The binder covers a patch of loops, helices and strand on bacterial GMP synthase (glutamine-hydrolyzing), where hydrophobic side chains lie beside polar and charged ones.

Target: MNLLIIDNGTVRIQELQKLLSSHTYEIVKLGSIDLSVIDRFDVIILSGSSKFPIFGNEDLYKNEIDLIKNSMKSIIGICLGFELIAHVFGAELKKVDRKIRGIIDISVVRPSELFLQLPNFSVFESHRWVIKKSPEDFVTLAVSKDGIEAFRHKNRKLYGFQFHPSVFTDKTCGDEIFNNLLSALEKSF

Starting minibinder, 91 residues: MTEAEKRFEELLKGKDEETKAAATRLFKKYSERINRNASPELAAKYYEILVRILKNLLRNAGHDLEKAVKKYTKRLEALIAVVKEAAKAEQ

This is the structural model for those sequences.
């Protein structure tokens, strides 16, 4: 299974690489996306960003927006990538007054293979934007006191996580959720 | 041997002996705890989940086995709590 990481300017790229070390992957930066080579990959991972918020930079994200709208590849959005998927499908993004940062608990609201029938997970978060409702064609998978934490599209292999699965993996469970998703996508071959 | 045991044995292939020993101890301990707390039908479901949690342990063991065992022991205790709640719902 070949992975493409689109690096939107995340400070977490090294941890993400460590999380994916058992997989074949390539990394492209936000400004270097070449849509003609997408067919070489099975799964596309949209990273977070410390540099480029969505609002005011929508032209910068146009190739990712096209992938989200039109690609039949498996797509996983992390943090800003999650927010971008939600934005493309018409969900309202709300800016919070204080950055949500730290280890938090999320509650599963839809059992799935991602969660192995376990109801709660500790994850690491660092974001200023929240979503209170998943887009219409999406299934909400997990929530917190702050909003939606995980969702998937009803009919496409299109997933989003507000948390950073690669961070503090000795103290959190986001890596477990992410690895379970990769295993499920692998079985579809 | 159960289907879950067969899948678990496959996961051990290629692992070093210390890692195999740690994973096997956890498999034995928690499969027994599932068996004590659940009917045979319910237990079969949770043996599958036990194996998947141990697959995640084995994926992470190469970095630091002690930390992986500590983390995934906590996950296995959470599994037992879920098993106990499911067993109550059947009564």
């Amino acid at each position: 299974m070949n992975l493409l990481i689109i690096d939107n300017g995340t400070v977490r790229i090294q941890e993400l690489q460590k999380l994916l070390s058992s997989h074949t992957y390539e990394i492209v930066k936000l400004g270097s996306i070449d849509l003609s080579v997408i067919d070489r990959f099975d799964v596309i991972i949209l990273s977070g960003s410390s540099k480029f918020p969505i609002f005011g930079n929508e032209d910068l994200y146009k190739n990712e927006i096209d992938l989200i709208k039109n690609s039949m590849k498996s797509i996983i959005g992390i943090c800003l990538g999650f927010e971008l998927i939600a934005h493309v499908f018409g969900a309202e993004l709300k800016k919070v007054d204080r950055k949500i940062r730290g280890i938090i608990d999320i509650s599963v609201v839809r059992p799935s293979e991602l969660f192995l029938q376990l109801p709660n997970f500790s994850v690491f978060e660092s974001h200023r934007w929240v979503i209170k409702k998943s887009p219409e064609d999406f299934v909400t998978l997990a929530v917190s006191k702050d909003g939606i934490e995980a969702f998937r599209h009803k009919n496409r292999k299109l997933y989003g996580f507000q948390f950073h699965p690669s961070v503090f993996t000795d103290k959190t469970c986001g890596d477990e959720i992410f690895n379970n998703l990769l295993s499920a996508l692998e079985k579809s071959f | 041997m159960t289907e879950a045991e067969k899948r678990f044995e496959e996961l051990l292939k290629g692992k070093d002996e210390e890692t195999k020993a740690a994973a096997t101890r956890l498999f034995k301990k928690y499969s027994e705890r599932i068996n004590r707390n659940a009917s045979p039908e319910l237990a079969a479901k949770y043996y599958e989940i036990l194996v998947r949690i141990l697959k995640n342990l084995l994926r992470n063991a190469g970095h630091d086995l002690e930390k992986a065992v500590k983390k995934y022991t906590k996950r296995l205790e959470a599994l037992i709590a879920v098993v106990k709640e499911a067993a109550k719902a059947e009564q």

All structures, and all gains or losses in binding, are computed rather than measured. Each variant makes replacements in the reference, the best binder so far, and is compared with it.

## Variant 1

Q: Binder I49 on helix 3 rests against target L116 and Q117. On helix 4, K67 grazes target D170 and L79 meets target L118. With I to G at position 49, K to R at 67 and L to I at 79, should we expect improvement?

A: No, expect a decline. No reliable bound arrangement emerges. Glycine removes a hydrophobic contact and may loosen the helix, but any of the replacements could contribute.

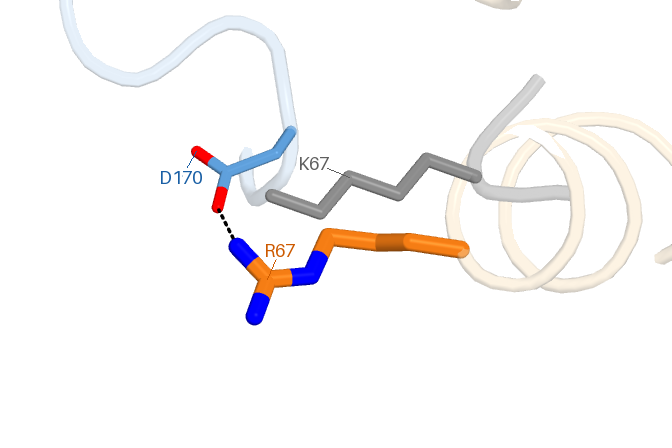
K to R at binder position 67 near target D170, with the old side chain gray, the new one orange and the target blue. Here and below, any dashes link polar atoms that lie close in one sampled model; some don't hold up in repeat predictions, and the text doesn't count them.

## Variant 2

Q: Binder E9, on helix 1, has no lasting contact with the target. What happens to affinity with E to L at position 9?

A: Predicted affinity holds steady, and the reference stays. Leucine makes no lasting contact either, which probably explains the indifference.

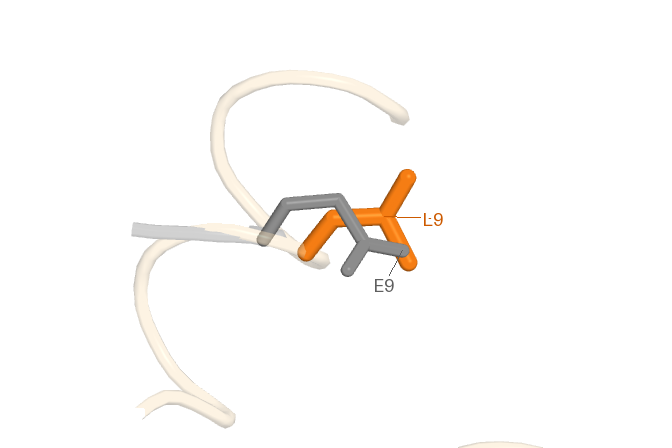
E to L at position 9, with no target residue close enough to draw.

## Variant 3

Q: Binder R59 touches target N179 and hydrogen-bonds to S183. Binder K71 hydrogen-bonds to the backbone of target T169 and T172 and forms a salt bridge with D175. Do R to T at position 59 and K to N at 71 help, hurt or do neither?

A: They are predicted to hurt, and the binder's placement becomes uncertain. Both new side chains are shorter and uncharged, so either may fail to reach the old partners.

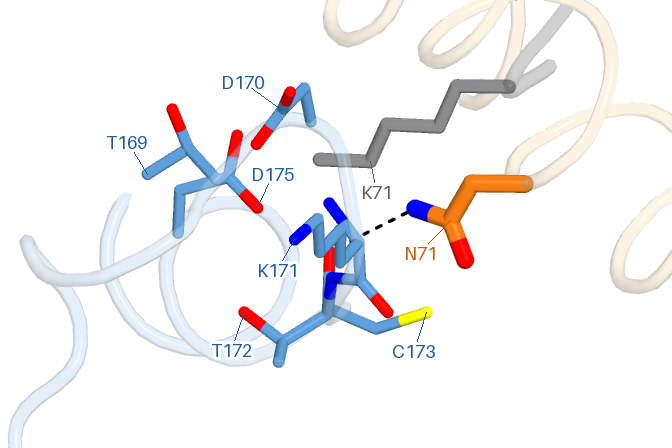
K to N at position 71, with target T169, T172, D175 and their neighbours.

## Variant 4

Q: Binder R52 lies against target L116 and holds E113 by a salt bridge and a backbone hydrogen bond. Binder K55 brushes target S183, and A78 brushes target L118. Should we expect improvement from R to K at position 52, K to A at 55 and A to Q at 78?

A: Yes, improvement is expected, and this becomes the reference. K52 keeps only the L116 contact, A55 has no steady partner, and Q78 lightly touches target L118 and N120. These contacts do not explain the gain, and no single replacement can be credited.

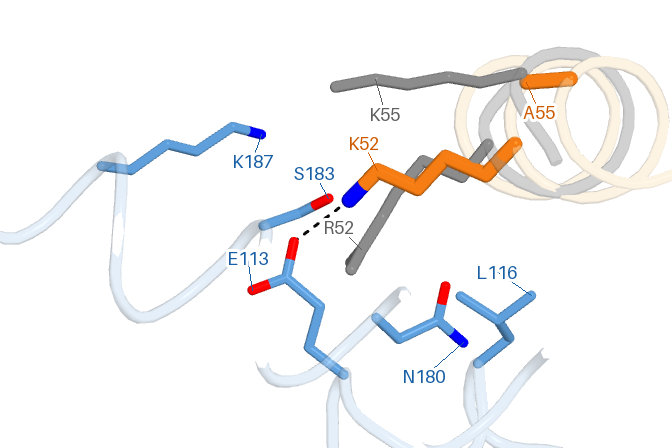
R to K at position 52 and K to A at 55, with target E113, L116, N180, S183 and K187.

## Variant 5

Q: Binder R75, on helix 4, lies against target F121 and C173, hydrogen-bonds to the N120 backbone and pairs with E176. How does affinity respond to R to I at position 75?

A: Modelled affinity barely moves, so the reference stays. Isoleucine sits against target C173 and E176. Binder Y72 gains a hydrogen bond to E176, and Q78 settles onto target L118 and P119, perhaps offsetting arginine's lost bonds.

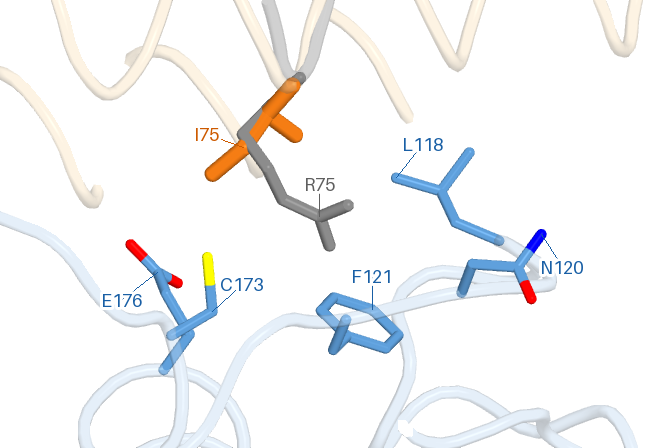
R to I at position 75, with target L118, N120, F121, C173 and E176.

## Variant 6

Q: The same R75 still bridges to target E176. Is R to E at position 75 helpful, harmful or neutral?

A: It is predicted to be very harmful, leaving no dependable model of the complex. Since uncharged isoleucine is tolerated, the likely problem is placing a negative charge beside target E176.

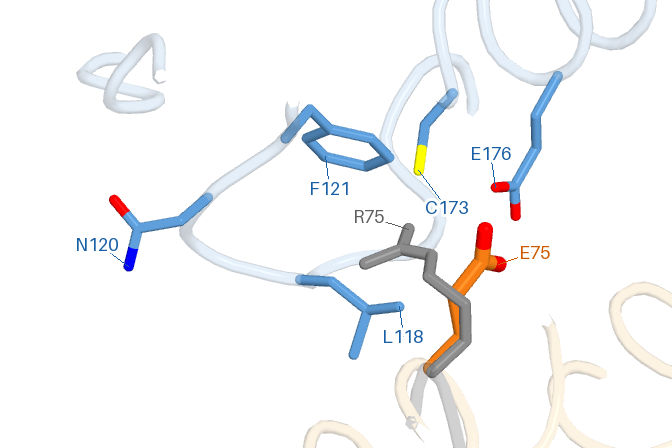
R to E at position 75, laid onto the reference's pose, with target L118, N120, F121, C173 and E176.

## Variant 7

Q: In this reference, binder R59 only skims target N179. Would we expect R to K at position 59 to improve the binder?

A: No, expect no meaningful change, and the reference stands. Lysine skims N179 too, so either long, positive side chain seems adequate.

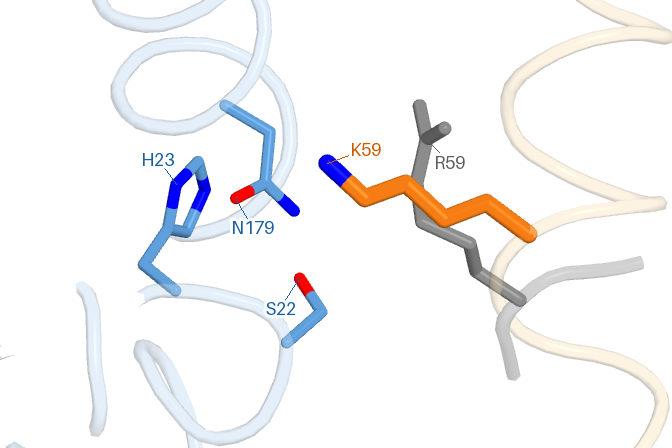
R to K at position 59, with target S22, H23 and N179.

## Variant 8

Q: Binder K52 rests on target L116, N56 lightly touches target L116, E176 and N180, and V82 meets target P119. What happens to affinity with K to Y at position 52, N to H at 56 and V to Y at 82?

A: Predicted affinity falls sharply, and the binder finds no convincing position. The added rings may crowd the interface, though their effects cannot be separated.

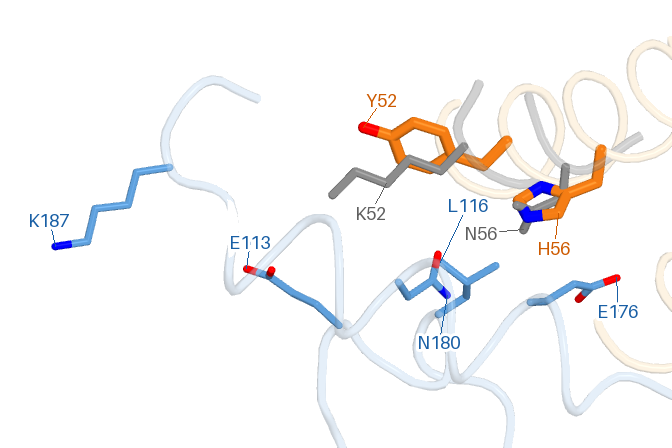
N to H at position 56 and K to Y at 52, with target E113, L116, E176, N180 and K187.

## Variant 9

Q: Binder K52 contacts target L116, Q78 grazes target L118 and N120, and L79 leans on L118. How would you rate K to Q at position 52, Q to S at 78 and L to I at 79?

A: The prediction is that they hurt, with no trustworthy docking. Losing positive charge near target E113, shortening residue 78 or branching residue 79 could each matter. Isoleucine at 79 also appears in variant 1, but neither variant isolates it.

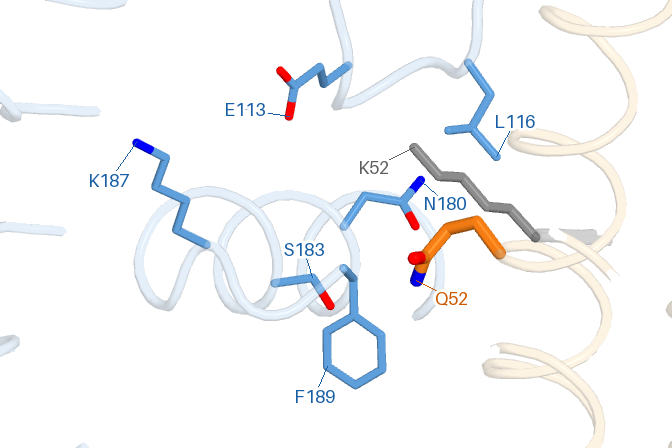
K to Q at position 52, with target E113, L116, K187 and nearby residues.

## Variant 10

Q: Binder I53, on helix 3, only just reaches target L116, L118 and E176. If we introduce I to L at position 53, should we expect a better binder?

A: Yes, improvement is expected, giving a new reference. Leucine packs against both target leucines, and binder N60 gains a hydrogen bond to target D175. Moving the branch farther from the backbone probably suits this hydrophobic patch.

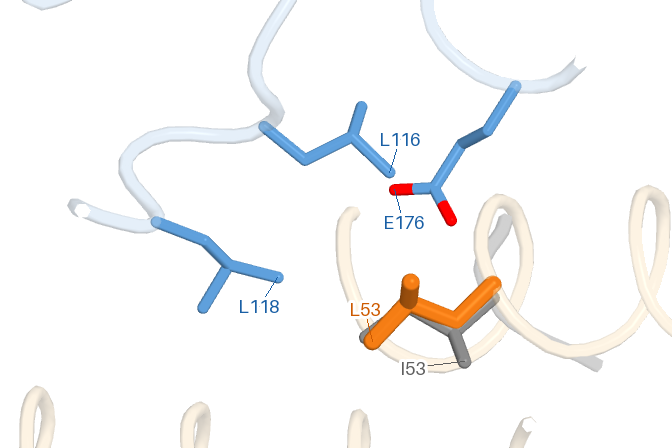
I to L at position 53, with target L116, L118 and E176.

## Variant 11

Q: Binder L57, on helix 3, has no steady target contact. What does L to F at position 57 do to affinity?

A: Predicted affinity rises, and the replacement is kept. Phenylalanine has no steady target contact either, but binder R59 regains its hydrogen bond to target S183. The effect may be indirect, through the binder's own packing.

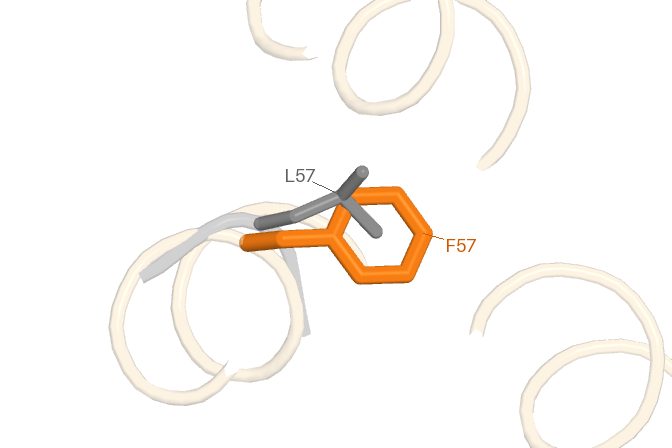
L to F at position 57, with no target residue within drawing range.

## Variant 12

Q: Binder L79 sits against target L118. Does L to Y at position 79 help, hurt or leave things level?

A: It is predicted to be neutral and is not kept. Tyrosine only brushes target L116 and L118, and binder L53 loses its packing with L118. Binder Y72 now leans on target E176, which may compensate.

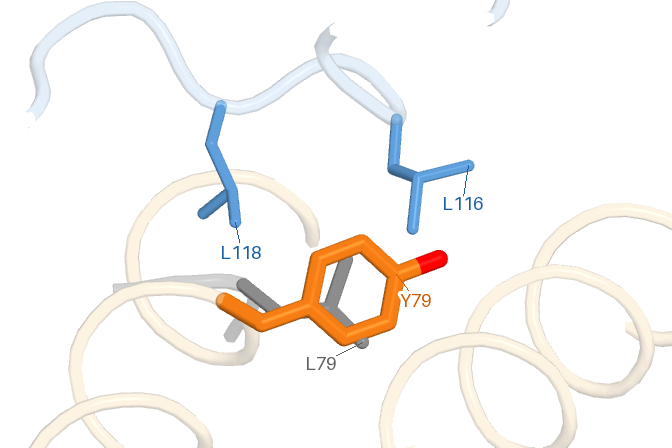
L to Y at position 79, with target L116 and L118.

## Variant 13

Q: Binder K52 now pairs with target E113 and rests on L116, close to the like-charged target K187. Binder L53 contacts target L116 and L118. Should we expect improvement from K to R at position 52 and L to M at 53?

A: Yes, a gain is expected, and both enter the reference. R52 keeps the E113 and L116 contacts without the close approach to K187. M53 lies on L118, and binder Y72 meets target E176. Less repulsion or methionine's flexibility could be responsible.

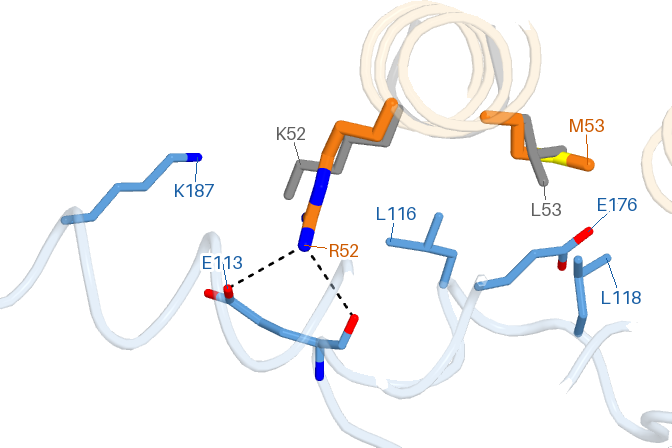
K to R at position 52 and L to M at 53, with target E113, L116, L118, E176 and K187.

## Variant 14

Q: Binder M53 lies on target L118. What happens to affinity with M to I at position 53, restoring the starting residue?

A: Computed affinity drops steeply. Isoleucine again merely grazes target L116 and L118, and binder K67 loses its packing with target D170. As in variant 10, a side chain branched next to the backbone seems to fit poorly here.

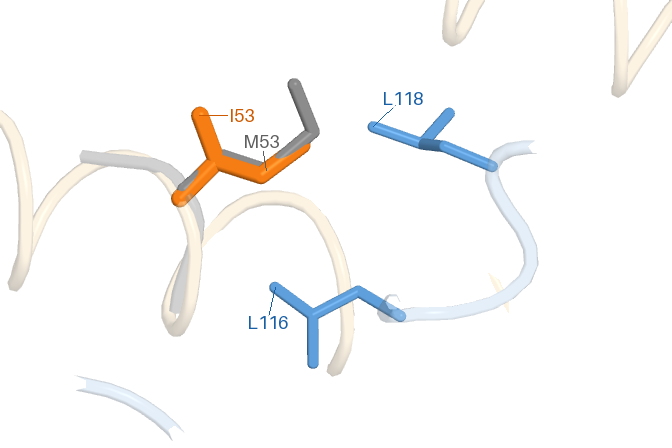
M to I at position 53, with target L116 and L118.

## Variant 15

Q: Binder R59 touches target N179. Binder K71 bonds to the target's T169 and T172 backbone, rests on C173 and pairs with D175. Are R to K at position 59 and K to R at 71 helpful, harmful or neutral?

A: They are predicted to hurt badly, and no secure binding position is found. Lysine at 59 was neutral in an earlier reference, so suspicion falls on R71, whose broader tip may not fit where lysine does.

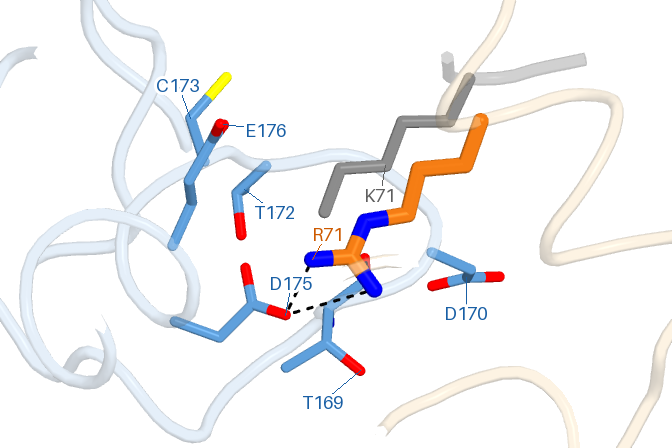
K to R at position 71, with target T169, D170, T172, C173, D175 and E176.

## What the target favors

The best design is variant 13, predicted to bind far better than the start, with a confidently modelled interface. It carries I to M at position 53, K to A at 55, L to F at 57 and A to Q at 78, while position 52 is back to arginine.

Final binder: MTEAEKRFEELLKGKDEETKAAATRLFKKYSERINRNASPELAAKYYEILVRMLANFLRNAGHDLEKAVKKYTKRLEQLIAVVKEAAKAEQ

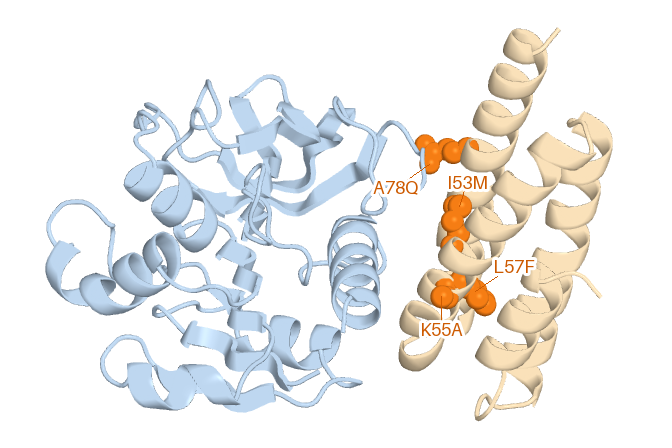
The final complex, with the target pale blue, the binder pale orange and side chains that differ from the start as orange spheres.

The predictions favor hydrophobic cover for target L116 and L118, supplied by binder I49 and by methionine or leucine, rather than isoleucine, at 53. Phenylalanine is preferred to leucine at 57, apparently indirectly.

Around that patch, they favor long, positive binder side chains facing the target's acids: arginine or lysine at 52 for E113, K67 for D170, K71 for D175 and the nearby backbone, and R75 for E176, although isoleucine is tolerated at 75. Binder N56, N60 and Y72 add hydrogen bonds to target N180, D175 and E176, respectively.

The clearest things to avoid are glutamate at 75 and isoleucine at 53. Replacing K71, putting glycine at 49 or isoleucine at 79, and adding rings at 52, 56 and 82 also look unfavorable, but that evidence comes only from combined replacements.